# Side-chain substitutions in a minibinder against a DjlA N-terminal domain

The surface covered by the binder is a largely helical face of the co-chaperone DjlA N-terminal domain-containing protein from Bacteroidota, with aliphatic and aromatic side chains bordered by charged ones. The binder, 63 residues long, lays two helices against it. Every structure and outcome described here is computed by structure prediction, and no binding has been measured.

Target sequence: MIKQEAGYSILMLLTNVDRKLNVAEDMVVRKWLEENFENKGDLDHCMQKISELNESDYPVYFQKQMEQFYRDSTAADRLRLLHFAMDLIKADGKITKEENLYFDILYNAWSGDNAE

Starting binder sequence: MSEEEEELERRFRRLRRRFERAMARLVRLLRRTSPNPEEFRRGLRRAFLIALFAFFAALEEED

Here is the predicted structure of the unmutated complex.
């Protein structure tokens, strides 16, 4: 899997958390990928895989795409993905108290062996 | 396979279970605290964005 396919999957999983397909968001994501990466990949196959997921499969599949993107990307690629993801879901740069809690929970889950 | 790739793969295997538990906890919190389906959807999108942030931050700290 190439980083463009993993990036597409991350962004589409993010926009489709309620399992509702949005063609406009798909078009925007594809355009952004074309502008930022050379290889197109098989995005139609990626979309089909996402549409077939059960709700319970979503977190595991999302992490697998994050892992793949990390393997194939530079720090600059990851920063560009994060900025676009924020724009795509209209998230502002301000972090609420709830969002700090979410970050702490997730960061601690991934920060390796703190014996938890 | 290089040492870096082996260590990364071992780390990914450990992280997948932790992520599943963390997200399940966050989804339950969002269901209890969201006043309507639209706010639940908005909160869930933000939780996945934060997950992306935290994942990259945790792995980059190791480097």
């Amino acid at each position: 899997m190439i980083k463009q396919e993993a990036g597409y999957s991350i962004l589409m999983l993010l926009t489709n958390v309620d399992r509702k397909l949005n063609v406009a968001e798909d078009m925007v994501v594809r355009k952004w990928l074309e502008e930022n990466f050379e290889n197109k990949g098989d995005l139609d196959h990626c979309m089909q895989k996402i549409s077939e997921l059960n709700e319970s499969d979503y977190p595991v599949y999302f992490q697998k795409q994050m892992e793949q993107f990390y393997r194939d990307s530079t720090a600059a690629d990851r920063l560009r993905l994060l900025h676009f993801a924020m724009d795509l879901i209209k998230a502002d740069g301000k972090i609420t108290k709830e969002e700090n809690l979410y970050f702490d929970i997730l960061y601690n889950a991934w920060s390796g062996d703190n014996a938890e | 396979m290089s040492e870096e790739e082996e260590e990364l793969e071992r780390r990914f295997r450990r992280l997948r279970r932790r992520f599943e538990r963390a997200m399940a906890r966050l989804v339950r919190l969002l269901r209890r605290t969201s006043p309507n389906p639209e706010e639940f959807r908005r909160g869930l999108r933000r939780a996945f964005l934060i997950a992306l942030f935290a994942f990259f931050a945790a792995l980059e700290e190791e480097d």

Each mutant is compared with the parent sequence, meaning the best design up to that point. Substitutions always refer to the binder.

## 1. L8I

L8, early in the binder's first helix, only grazes target R71. Predicted engagement of the target by the L8I mutant persists essentially unchanged, and the parent sequence is retained. I8 finds no lasting partner, and binder E9 and F12 lose their contacts with target R71, suggesting that this edge of the interface contributes little.

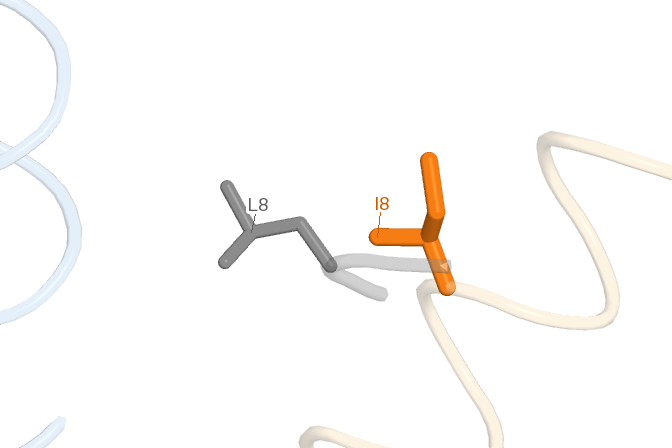
L8I, with the old binder laid onto the new pose and no target residue near enough to draw; in the close-ups, old side chains are gray, new ones orange and target residues blue. The close-ups each come from a single predicted structure, whose polar contacts are dashed; the text counts only contacts that most of the models share.

## 2. R41Y+F48H

In the second helix, R41 forms a salt bridge with target D18, while F48 rests against target V17, Y58 and F62. Predicted affinity for the R41Y+F48H mutant goes up, and it becomes the parent sequence. Y41 gives up the salt bridge but lies against both V17 and D18, and the smaller H48 keeps V17 and F62. Binder L49 also reaches target L14. The helix may sit more snugly as a result, although neither substitution can be credited alone.

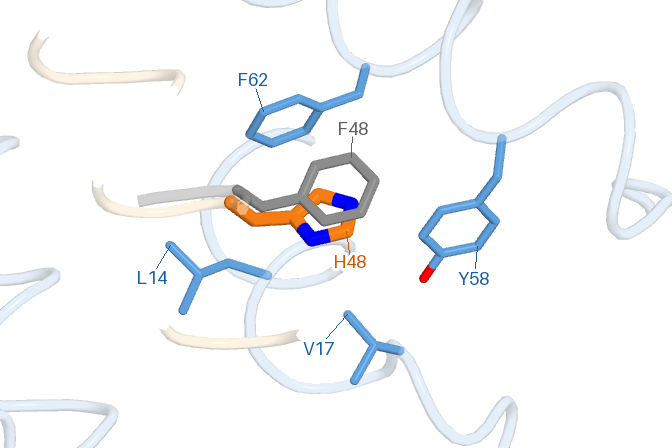
F48H with target L14, V17, Y58 and F62.

## 3. E60W

E60, near the end of the second helix, pairs its charge with target R78. Put simply, E60W is predicted to make the binder stick much less tightly, and it is discarded. The mutant cannot be placed on the target with confidence, so its contacts are unknown. Losing the charge pair and accommodating a bulky indole are both plausible costs.

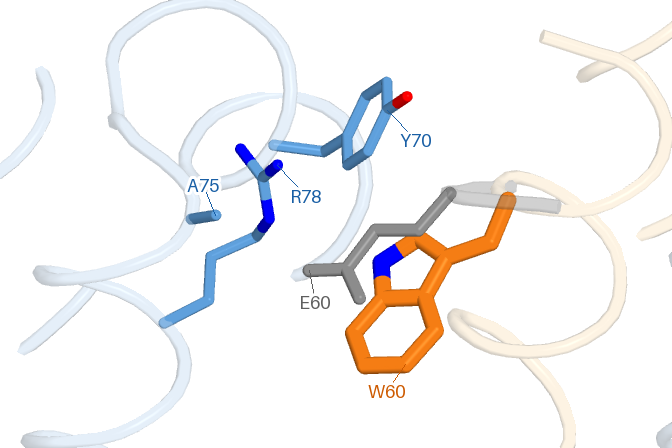
E60W, laid onto the earlier design's pose, with target Y70, A75 and R78.

## 4. F12L

F12, in the first helix, leans on target E67 and R71. Against the parent sequence, F12L is predicted to give a better binder, and it is carried forward. L12 touches only E67, and the salt bridge from binder E9 to target R71 disappears. Further along, binder R16, E20 and A22 gain contacts with target V60, P59 and Y102, respectively. The smaller side chain may let the rest of the helix settle closer.

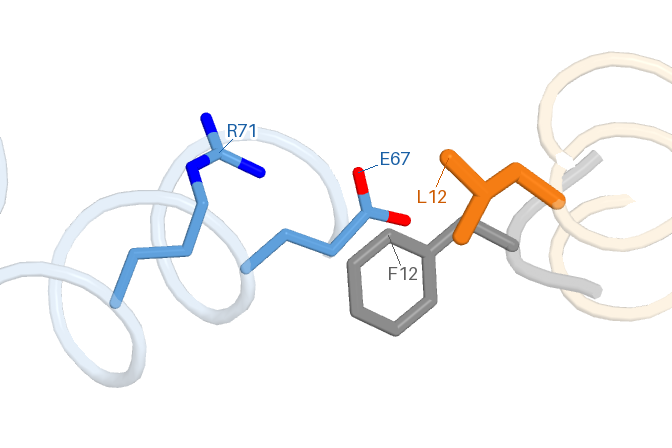
F12L with target E67 and R71.

## 5. F19L

F19 projects from the first helix into a pocket formed by target P59, F62, Q63, L106 and W110. The modelled grip of the F19L mutant loosens sharply, and the parent sequence stands. L19 reaches only Q63 and W110. Leucine is hydrophobic but probably too small to span a pocket that the phenyl ring fills.

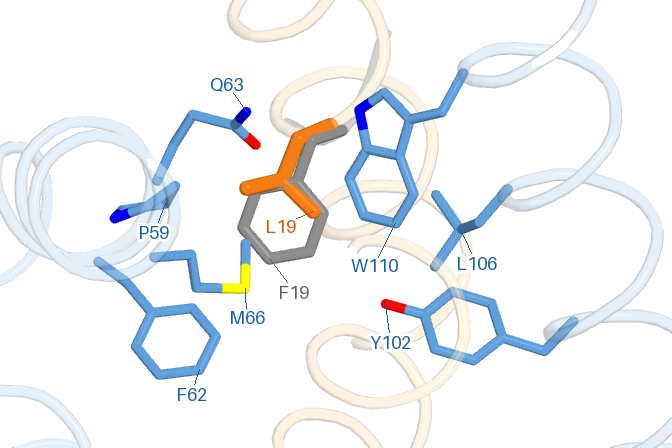
F19L with target P59, F62, Q63, M66, Y102, L106 and W110.

## 6. L49I

L49, midway along the second helix, sits among target L14, A85, M86 and I89. Predicted engagement by the L49I mutant wanes, so the substitution is dropped. I49 has the same partners, and the contacts therefore do not explain the loss. Branching at the β-carbon may fit this hydrophobic site less well or favor the helix less.

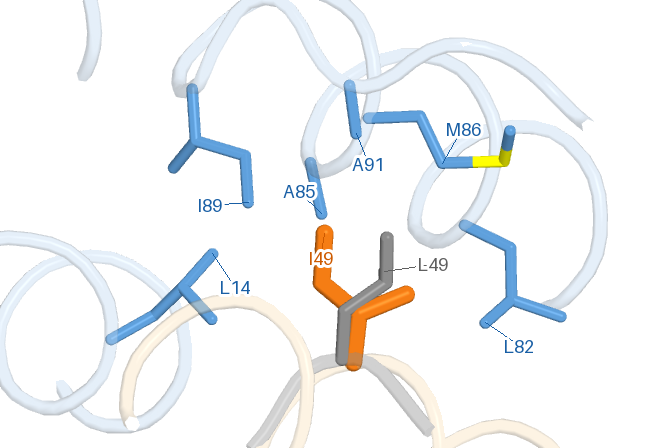
L49I with target L14, L82, A85, M86, I89 and A91.

## 7. R16I+E20D

In the first helix, R16 runs along target V60, Q63 and K64 and forms a salt bridge with E67, despite the nearby positive charge of K64. Binder E20 touches target P59. Predicted affinity for the R16I+E20D mutant goes down steeply, and neither substitution is kept. I16 preserves the packing but cannot pair with E67, D20 shifts to V60, and binder F19 loses target F62. The missing salt bridge may outweigh any relief from repulsion, but the two substitutions cannot be separated.

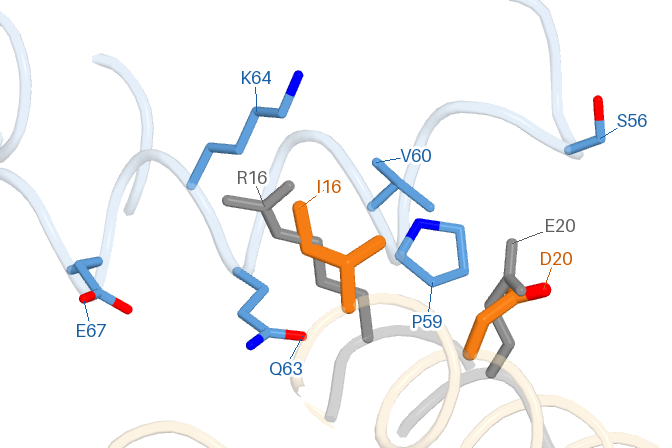
R16I+E20D with target S56, P59, V60, Q63, K64 and E67.

## 8. R46K

R46, in the second helix, forms salt bridges with target D92 and E99 and hydrogen bonds to the backbone of D92 and K94. Put simply, R46K is expected to make the binder stick far less tightly, and arginine stays. K46 holds on to E99 alone. Charge is evidently insufficient: the broad guanidinium group can donate hydrogen bonds in several directions, probably securing the target loop in a way that lysine cannot.

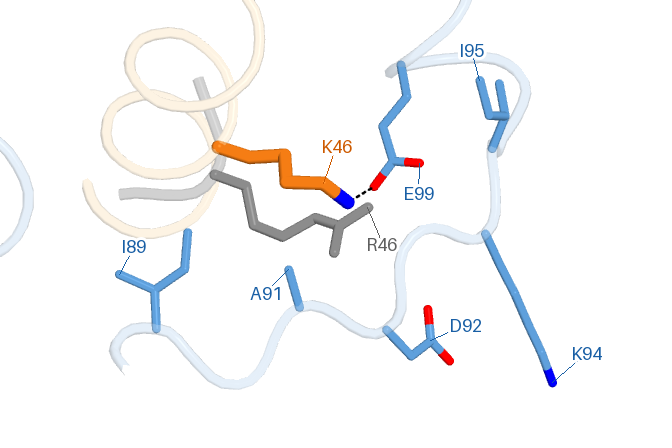
R46K with target I89, A91, D92, K94, I95 and E99.

## 9. M23I+L49Y

M23, in the first helix, just brushes target Y102, while L49 occupies the hydrophobic site at target L14, A85, M86 and I89. Against the parent sequence, M23I+L49Y is predicted to give a much poorer binder, and it is set aside. I23 touches target P59. Y49 loses L14 but meets target L82 and hydrogen bonds to its backbone. A site that suits leucine's shape would account for both this result and L49I, although M23I may share the blame.

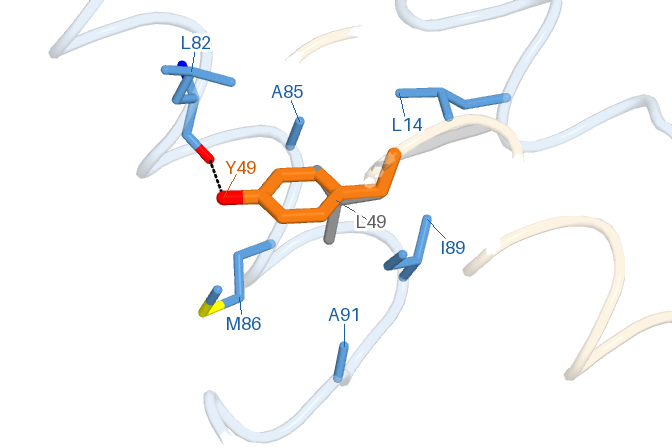
L49Y with target L14, L82, A85, M86, I89 and A91.

## 10. L26I

L26, in the first helix, lies against target Y102. The modelled grip of the L26I mutant tightens, making it the new parent sequence. I26 contacts target I105 and L106 as well as Y102. Binder R25 gains I105, and binder L29 and L30 gain Y102, although binder A22 loses its hold. The β-branch that is unfavorable at position 49 seems here to fit the hydrophobic face of the target helix.

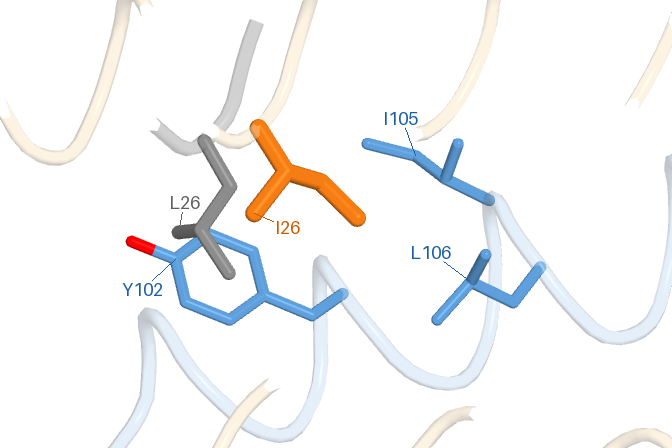
L26I with target Y102, I105 and L106.

## 11. R31K

R31, late in the first helix, has no persistent partner in the parent sequence. Predicted engagement by the R31K mutant remains about the same, and the substitution is not adopted. K31 is equally unattached. The exchange that is costly at position 46 is probably harmless here because there are no interactions to preserve.

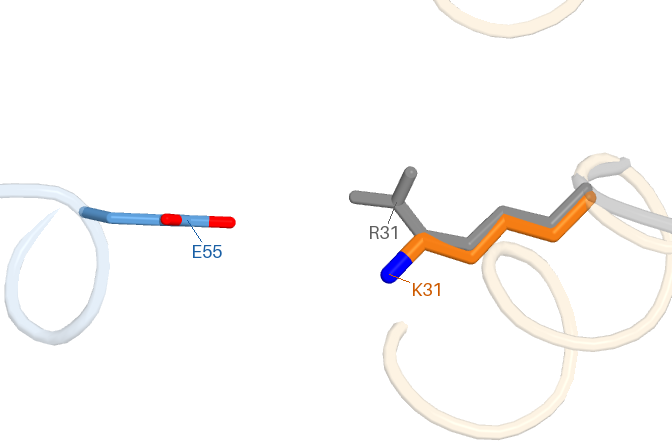
R31K with target E55.

## 12. L29F

L29, in the first helix, touches target Y102. Predicted affinity for the L29F mutant stays roughly level, leaving the parent sequence in place. F29 keeps Y102 and adds target E98, while binder L30 loses Y102. The larger ring appears to trade one contact for another.

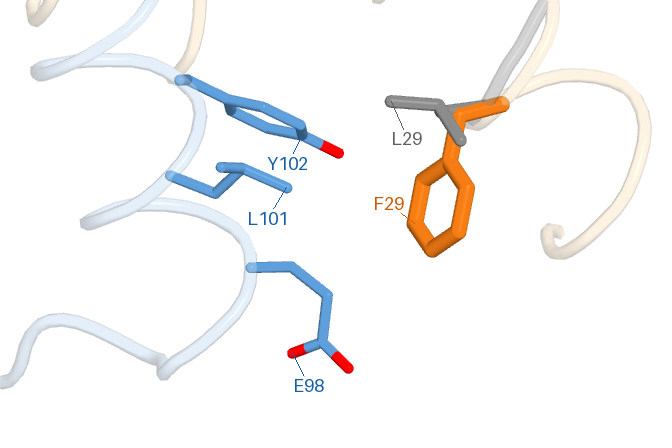
L29F with target E98, L101 and Y102.

## 13. R11L+H48N

R11, in the first helix, skims target G112 and D113, and H48, in the second, meets target V17 and F62. Put simply, R11L+H48N is predicted to leave the binder sticking much as before, and the pair is not retained. L11 makes no stable contact. N48 gives up V17 and F62 but touches target L14 and hydrogen bonds to its backbone. That bond may offset the lost packing, though opposing effects of the two substitutions cannot be excluded.

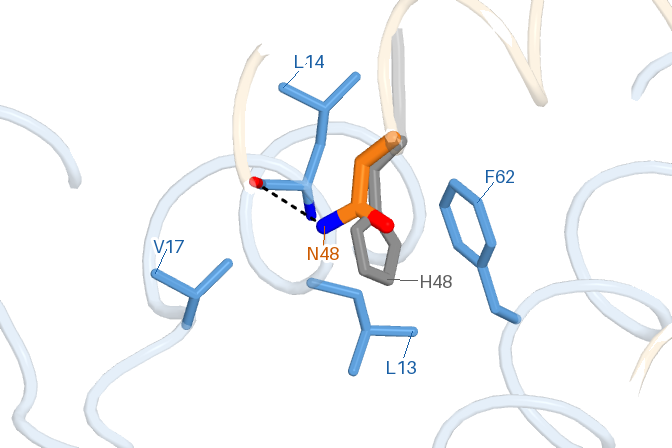
H48N with target L13, L14, V17 and F62.

## 14. R14M

R14, in the first helix, forms a salt bridge with target D113. Against the parent sequence, R14M is predicted to leave the binder essentially unchanged, so R14 remains. M14 loses the bridge and gains nothing in its place. D113 lies in a loop near the target's C-terminus, where exposure to water and mobility may make a charge pair worth little.

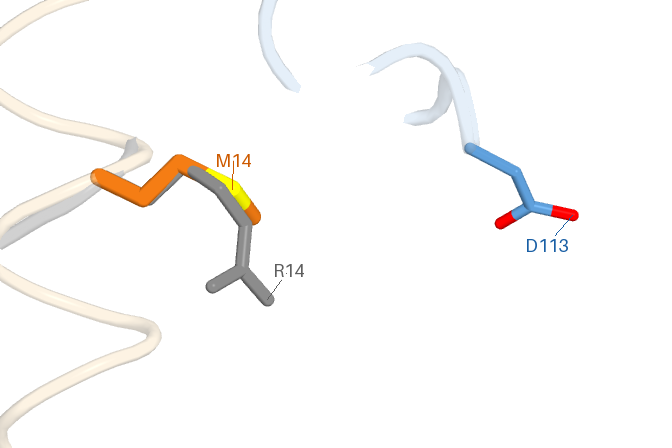
R14M with target D113.

## 15. F19V

This substitution returns to F19 and its pocket of target P59, F62, Q63, L106 and W110. The modelled grip of the F19V mutant loosens greatly, and phenylalanine is kept. V19 makes no consistent contact with the target, and a restored salt bridge between binder E9 and target R71 does not compensate. As with leucine, the side chain seems too short for the pocket.

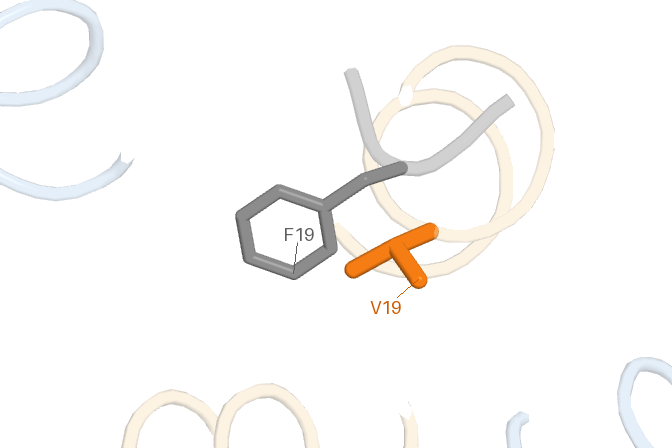
F19V, with the old binder laid onto the new pose and no target residue near enough to draw.

## 16. F19N

F19N places a small amide where the phenyl ring contacts the same pocket, from target P59 across to W110. Predicted engagement by this mutant wanes markedly, and the parent sequence is unchanged. N19 touches only W110. Together, the leucine, valine and asparagine mutants suggest that the pocket needs a large, flat, nonpolar group.

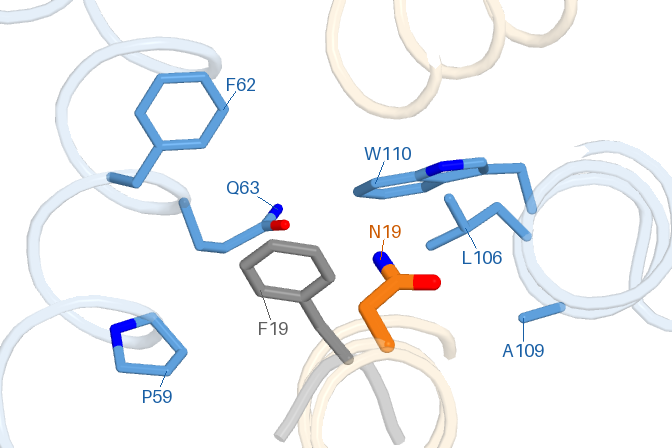
F19N with target P59, F62, Q63, L106, A109 and W110.

## The best design and the requirements of the target

The best design is the mutant from section 10, which carries F12L+L26I+R41Y+F48H. It is predicted to bind far better than the starting sequence, and its interface is modelled with confidence.

Final binder sequence: MSEEEEELERRLRRLRRRFERAMARIVRLLRRTSPNPEEFYRGLRRAHLIALFAFFAALEEED

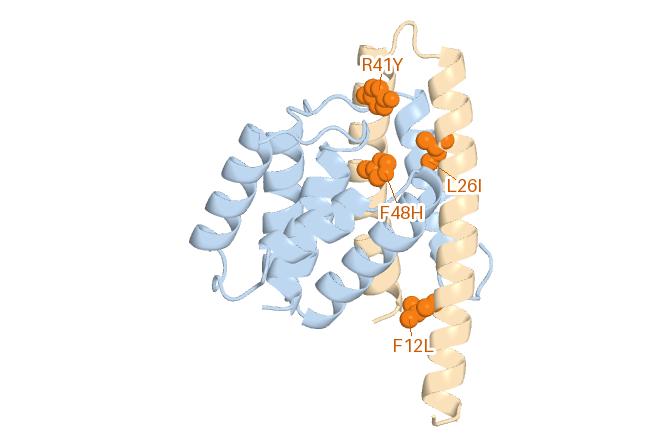
The whole final complex, with the target pale blue, the binder pale orange and side chains that differ from the start as orange spheres.

The predictions favor hydrophobic side chains matched to the shape of each site: phenylalanine at binder position 19 for the pocket around target F62 and W110, leucine at 49 against target A85, M86 and I89, and isoleucine at 26 across target Y102, I105 and L106. Binder I50, L52, F53, F55 and F56 extend this nonpolar core, although their individual importance is untested. Leucine is preferred to phenylalanine at 12, and Y41 and H48 are favored as a pair near target V17.

Among charged residues, the predictions favor R46 beside the target's D92–K94 loop and E99, E60 opposite target R78 and, less certainly, R16 opposite target E67 together with binder E20. Binder positions 8, 14, 29 and 31, and probably 11, tolerate the changes tried. The substitutions to avoid are those that shrink F19, reshape L49, replace R46 with lysine or put a bulky, uncharged ring at position 60.